User: The target's only tyrosine sits on a strand at the site where this nanobody is modelled. How do mutations in the nanobody change the fit?

The target, Large secreted protein from Mycobacteriaceae: MRTLLALTAAVLAVSTAPAASAETAVLPERPGGAGVVFTDNPAIVDPLPMRAESFSRVADDRAVAVHFTTGTPQCYGVHATVAETPETVTVDLRSGTLPEAVGQACILIAVAGTVDVPLQNPLGARQVLTAF

The starting nanobody: QVQLVESGGGLVQAGGSLRLSCTASGRTSSIKAMAWFRQAPGKERDRVSAIDLSSGTTWYHDSVKGRFTISRDNAKNTVYLQMNSLKPEDTAVYYCAASRTSSLSRPLGGFYWGQGTQVTVSS

Backbone model:
Amino acid sequence: MRTLLALTAAVLAVSTAPAASAETAVLPERPGGAGVVFTDNPAIVDPLPMRAESFSRVADDRAVAVHFTTGTPQCYGVHATVAETPETVTVDLRSGTLPEAVGQACILIAVAGTVDVPLQNPLGARQVLTAF
Amino acid sequence: QVQLVESGGGLVQAGGSLRLSCTASGRTSSIKAMAWFRQAPGKERDRVSAIDLSSGTTWYHDSVKGRFTISRDNAKNTVYLQMNSLKPEDTAVYYCAASRTSSLSRPLGGFYWGQGTQVTVSS
């Protein structure tokens, strides 16, 4: 007679610590300015949330130009991601130090900047939001 | 959201003084530092002074050291910029900024910005 003790391991889905409080706001549409063009950089060091200020449409409607204020592009970079629904596009914009600028003395100016953020679907009539 | 309202700008003769105020409202518990920036026509928006709201640690641009003093009133969610011995070169729009980071050495962490207040220093 074989007695199999089946130990059912309950997989506890450990909910990690509560997410930091995130806010969203409507990102107003504004004409594109003469801001410094940043290229999306996922390698920035110590990234922190940054509130986008506005957006502009681009010609093919498959990206948004996101406008912000950050530090000089010689020392600082940005990283943007999006979450899309049929009704909204939510931009998550981060700023951080360029890897090559870590430990350097950087000039402390505020620079008007822009970054093109690709979309999976055309923007259409969807509302654009900024997470921060 | 955080809203910032500046006041105290105006016209003043060289050698005079002004005091700027910036009051934060909304979700102010997320603000760790506040700063003053200024921008003259055709120039970049430079940081003039900053204060860590917890420690009271201050920072000043060399061009204003000894003339400008930043201070805070945490109970009122307000920072002040006392500007003494004003020069024509101090003429600019002054912007209040708030940061979710306490690092005064980095312009990071997403700034909230006020609409600015004009300071004009005549010779």

Model: The structures and outcomes here are computed, not measured, so real binding may differ. Numbering runs sequentially along each chain, without an antibody scheme.

Initially, the binder's CDR3 rests on the target's Tyr76, Leu48, Arg51, Leu108 and Phe132. Its framework pairs backbone to backbone with target Leu108 and Ala110, and CDR1 forms a salt bridge with target Glu23.

User: Do R100L and F111A, both in CDR3, improve affinity?

Model: Yes, predicted affinity improves. Binder Leu100 packs against target Phe132 as the arginine did, offering a nonpolar partner for the ring. Phe111 had no steady contact, while Ala111 grazes target Arg51 and Glu53. Either mutation could be responsible, and this mutant becomes the working design.

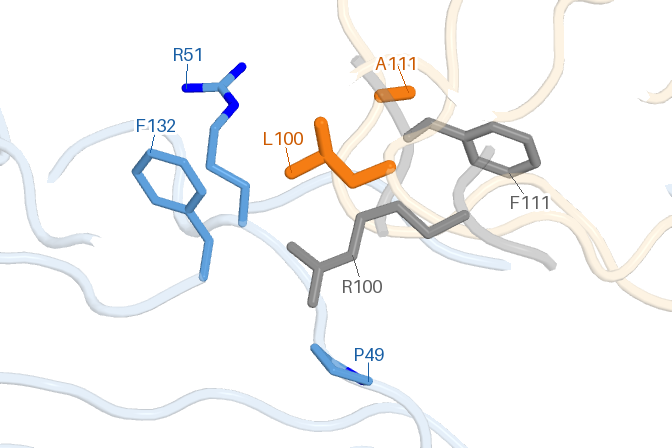
R100L and F111A near target Pro49, Arg51 and Phe132, with old side chains gray, new ones orange and target residues blue. Dashes in these pictures mark polar contacts in a single prediction; a bond that most other predictions lack is treated as absent in the text.

User: Does R106S outperform the working design?

Model: No, they are predicted to perform alike. Binder Arg106 hydrogen-bonds to the backbone of target Asp46 and lies against Leu48 and Tyr76, whereas serine only brushes Tyr76. New contacts may compensate, including a hydrogen bond from binder Gly110's backbone to target Ser95. The working design keeps arginine.

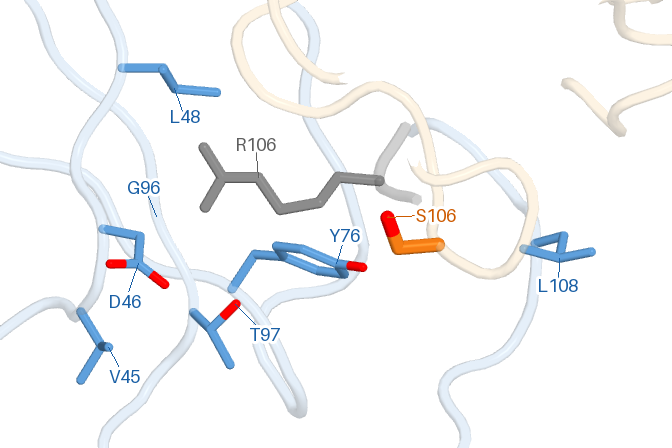
R106S near target Asp46, Leu48 and Tyr76.

User: My claim is that P107N with L108A makes a better binder. Do you agree?

Model: I disagree; it is predicted to bind far worse. Binder Pro107 was nestled against target Gly71, Tyr76 and Leu108, while the binder's own Leu108 skimmed Thr69 and Thr70. The mutant has no reliable placement, so contacts cannot explain the loss, and the pair is dropped.

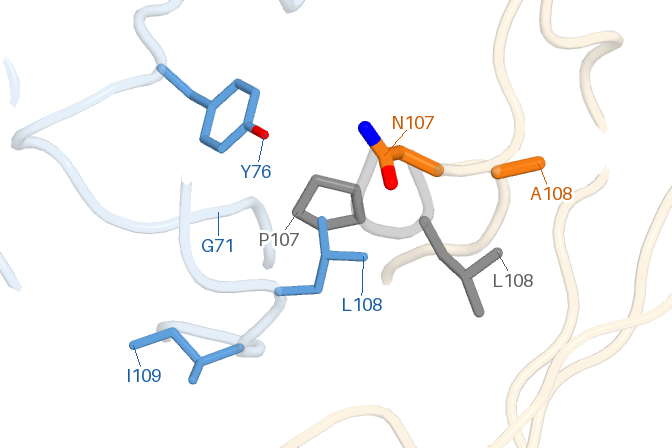
P107N and L108A overlaid on the earlier pose, near target Gly71, Tyr76 and Leu108.

User: Could L100Y, S105F, R106N and G110Y give a tighter hold?

Model: No, the predicted hold is far looser, and no convincing complex emerges. Aromatic rings replace binder Leu100, beside target Phe132, and the small Ser105 and Gly110, which lightly touched the Tyr76 and Met50 areas respectively. Arg106 is shortened too. Crowding is possible, but no single mutation can be blamed.

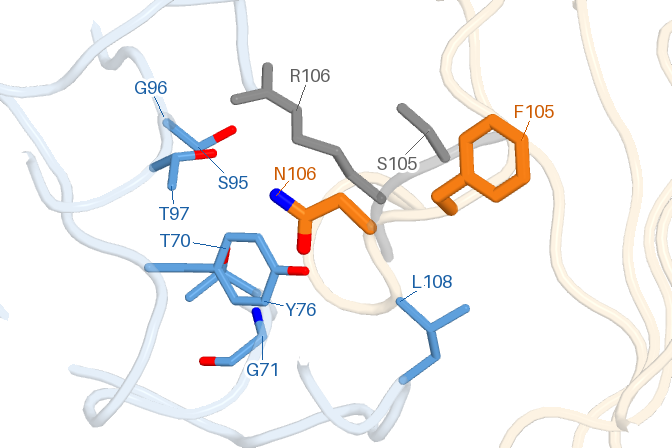
R106N and S105F overlaid on the earlier pose, near target Tyr76, Ser95 and Leu108.

User: What is the expected outcome of L53W in CDR2, together with T101S, R106D and G110L?

Model: Probably much diminished binding, with the pose left uncertain. Binder Leu53 had no steady contact, Thr101 leaned on target Leu48, and Gly110 grazed Met50 and Arg51. Aspartate at 106 might be repelled by target Asp46, though that is only an inference. None of these is kept.

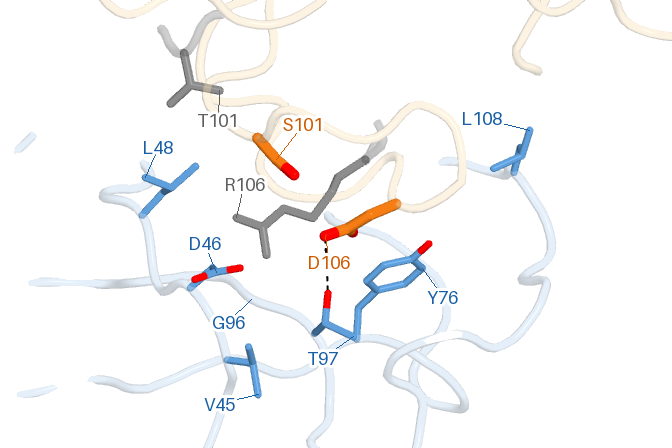
R106D and T101S near target Asp46, Leu48 and Tyr76.

User: Compared with the working design, has the mutant with L100R, P107D, G109M and Y112Q improved binding?

Model: No, predicted binding has declined sharply, leaving no dependable pose. The binder gives up Leu100 against target Phe132, Pro107 against Tyr76 and Tyr112 against Arg51, all for more polar residues. Methionine also adds bulk where Gly109 skimmed target Met50. Their separate effects are unknown.

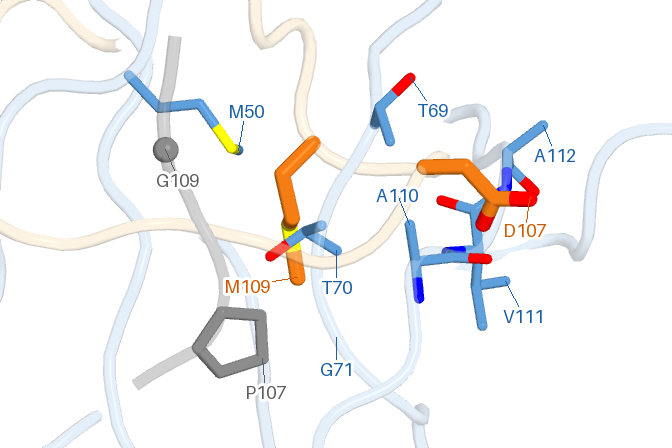
P107D and G109M overlaid on the earlier pose, near target Met50, Thr69 and Gly71.

User: Does L100K improve affinity?

Model: No, predicted affinity is steady. Binder Lys100 still packs on target Phe132, hydrogen-bonds to its backbone and forms a salt bridge with Glu23. Exposed polar contacts compete with water, which may be why they add so little. Leucine stays.

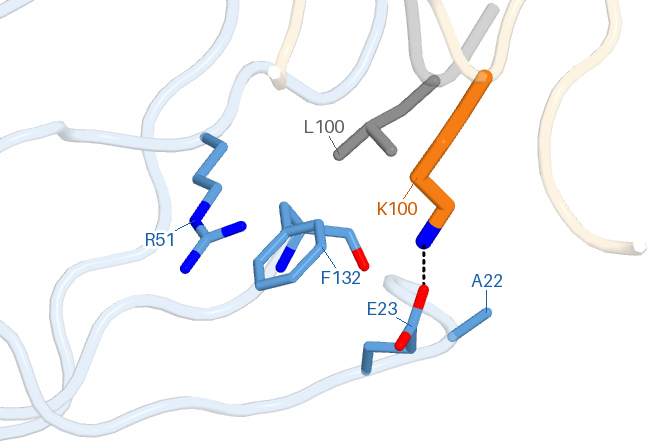
L100K near target Glu23, Arg51 and Phe132.

User: Does L53W with P107N outperform the working design?

Model: No, it is predicted to underperform badly and cannot be placed with confidence. Binder Leu53 made no lasting contact, while Pro107 sat against target Gly71, Tyr76 and Leu108. Removing proline may loosen this version of the loop, or tryptophan may disturb CDR2.

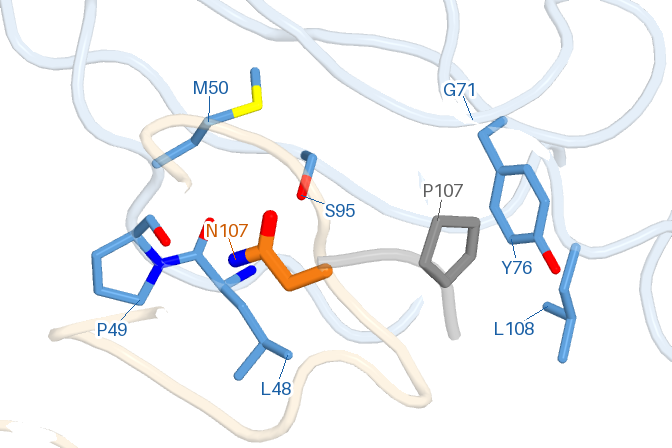
P107N overlaid on the earlier pose, near target Gly71, Tyr76 and Leu108.

User: Suppose I claim that G110L alone makes a better binder. Agree or disagree?

Model: Agree, it is predicted to bind far better. Binder Gly110 grazed target Met50 and Arg51, and leucine only grazes Thr69, so direct packing explains little. Nearby, binder Arg106 leaves target Leu48 and gains hydrogen bonds to Thr97 and the Val45 backbone, while binder Leu108 settles on Tyr76.

Replacing flexible glycine may steer the loop into a better shape. G110L joins the working design, and its earlier poor showing evidently depended on the accompanying mutations.

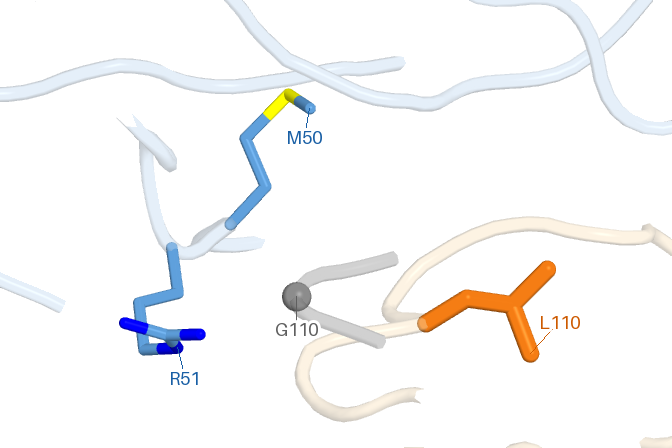
G110L near target Met50 and Arg51.

User: Could T101S, R106N, P107N and L108A tighten the hold?

Model: Yes, the predicted hold is tighter. Binder Asn107 keeps proline's packing on target Tyr76 and Leu108. It adds a hydrogen bond from its backbone to Tyr76, and another to the backbone of target Ile109. Binder Val2 and Ala111 also hydrogen-bond with target Arg51, the latter now backbone to backbone.

The other mutated positions recede. Binder Ser101 just touches target Leu48, Asn106 loses arginine's hydrogen bonds, and Ala108 gives up leucine's packing on Tyr76, Ser95 and Gly96. All four mutations are carried forward and share the credit. P107N with L108A fared badly before, so the surrounding loop seems to matter.

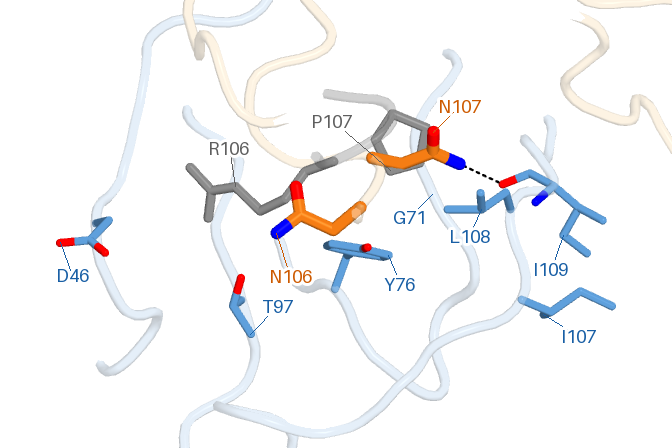
P107N and R106N near target Tyr76, Leu108 and Ile109.

User: What is the expected outcome of G109A with Y112F?

Model: Probably much weaker binding. Binder Ala109 packs on target Leu48, which glycine only brushed, and Phe112 retains tyrosine's contacts with Arg51 and Phe132. However, binder Trp113 loses its hydrogen bond to the backbone of target Thr69. The added methyl or missing hydroxyl may shift the loop, but the contacts hardly explain so large a drop.

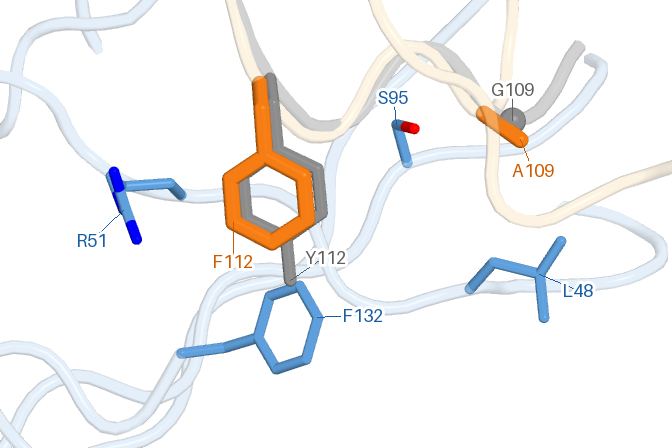
Y112F and G109A near target Leu48, Arg51 and Phe132.

User: Has binding improved in the mutant with N106S and N107E?

Model: No, predicted binding has fallen steeply, and the model finds no trustworthy arrangement. Binder Asn106 only touched target Tyr76 and Leu108, whereas Asn107 was closely engaged with them and Ile109. A longer, charged glutamate plausibly suits that largely nonpolar spot poorly, although the serine could contribute.

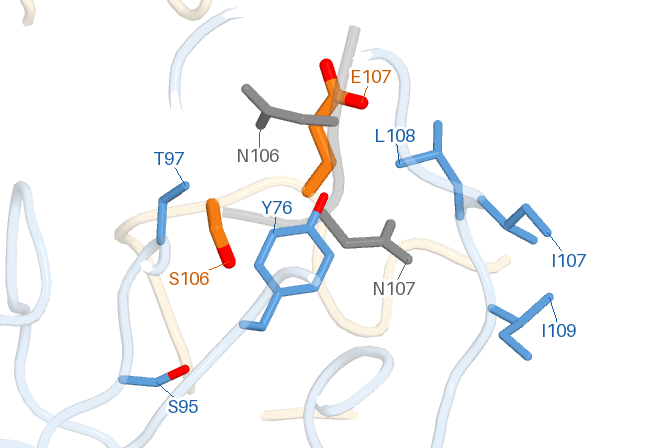
N107E and N106S near target Tyr76, Leu108 and Ile109.

User: Do N106Y and Y112R improve affinity?

Model: No, predicted affinity drops greatly. Binder Tyr106 packs on target Tyr76 more fully than asparagine did. Arg112 still lies against target Arg51 and Phe132, but brings a positive charge close to Arg51, and binder Trp113 again loses its bond to Thr69. Repulsion is a plausible cause, though the mutations are not separated.

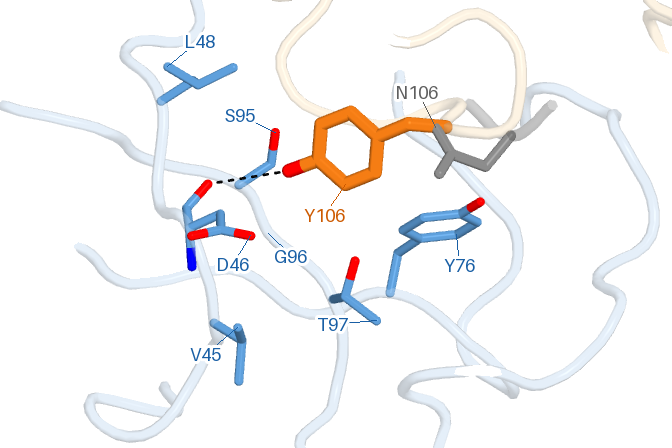
N106Y near target Leu48, Tyr76 and Ser95.

User: Does L110R outperform the working design?

Model: No, it is predicted to fall far short, with no clear pose. Binder Leu110 lightly touched target Met50, Gly71 and Ser95. This spot may suit a medium nonpolar side chain better than either flexible glycine or long, charged arginine.

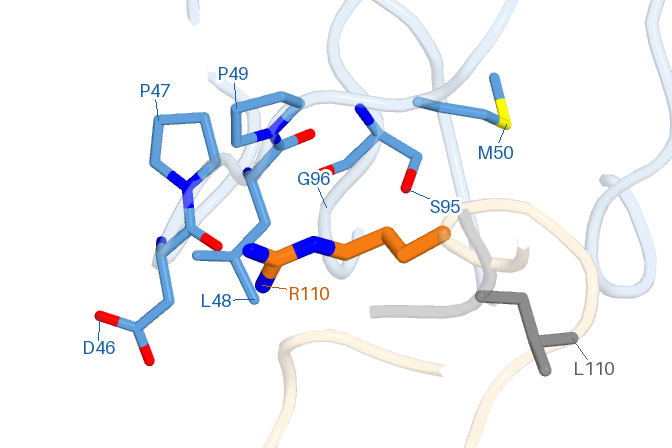
L110R overlaid on the earlier pose, near target Leu48, Met50 and Ser95.

User: I claim Y112S makes a better binder. Do you agree?

Model: I disagree; it is predicted to bind far worse and has no settled placement. Binder Tyr112 spread its ring against target Arg51 and Phe132, which little serine is unlikely to match. Serine keeps a hydroxyl, so that group alone seems insufficient.

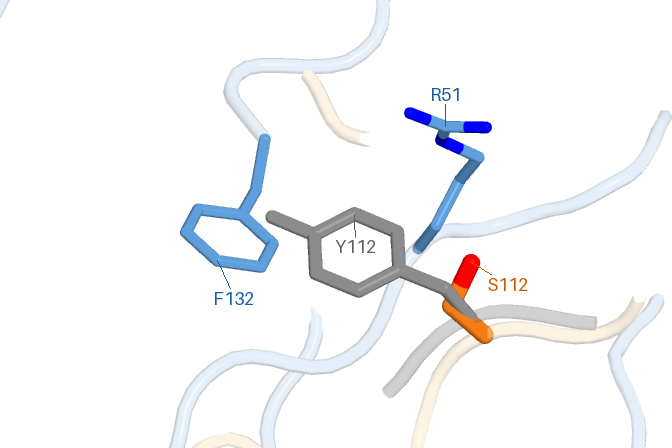
Y112S overlaid on the earlier pose, near target Arg51 and Phe132.

User: Could L100F with N107P give a tighter hold?

Model: No, the predicted hold is far looser and the pose unreliable. Binder Leu100 fitted against target Pro49 and Phe132, where a ring may be too bulky. Proline at 107 lacks both the backbone NH and the side-chain amide available to asparagine for bonding with target Tyr76 and Ile109. Proline served in earlier loops, so any penalty probably depends on its neighbors.

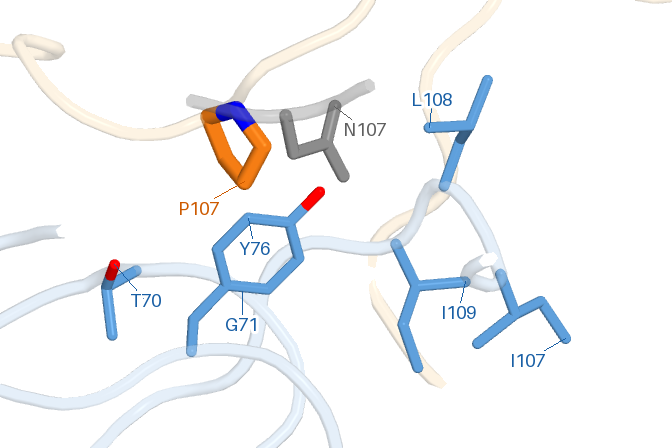
N107P near target Tyr76, Leu108 and Ile109.

User: Which design comes out best overall?

Model: The one carrying R100L, T101S, R106N, P107N, L108A, G110L and F111A. It is predicted to bind far better than the starting nanobody, with a confidently modelled interface.

Its sequence: QVQLVESGGGLVQAGGSLRLSCTASGRTSSIKAMAWFRQAPGKERDRVSAIDLSSGTTWYHDSVKGRFTISRDNAKNTVYLQMNSLKPEDTAVYYCAASLSSSLSNNAGLAYWGQGTQVTVSS

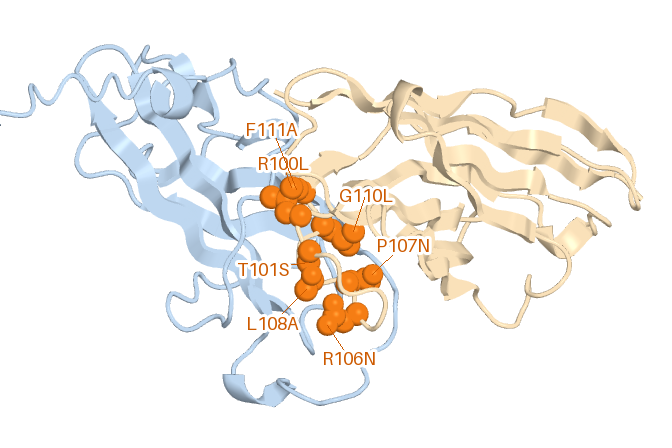
The whole final complex, with the target pale blue, the binder pale orange and side chains that differ from the start as orange spheres.

User: What does this target want from a binder?

Model: The predictions favor a CDR3 that joins nonpolar packing with backbone hydrogen bonds. In the final loop, binder Asn107 supplies both at target Tyr76, Leu108 and Ile109, with small or modest neighbors at 106 and 108. Binder Tyr112 covers target Arg51 and Phe132, and Ala111 pairs with the Arg51 backbone. Position 100 suits a flexible chain against Phe132, with leucine and lysine comparable where tried. Leucine at 110 gives the clearest single gain, apparently by shaping the loop.

The supporting contacts persist from the start, though no mutation tests them. Binder Arg45 and Arg47 pair with the backbone of target Ala110 and Leu108, Phe37, Trp59 and Trp113 pack around those residues, and Arg27 meets target Glu23.

The predictions argue against arginine at binder position 110 and serine at 112. More tentatively, since these came in combinations, they disfavor other replacements for Tyr112, acidic residues at 107, aromatic rings at 100 and anything larger than glycine at 109. They also favor judging the loop as a whole, because the same mutation can fare very differently among different neighbors.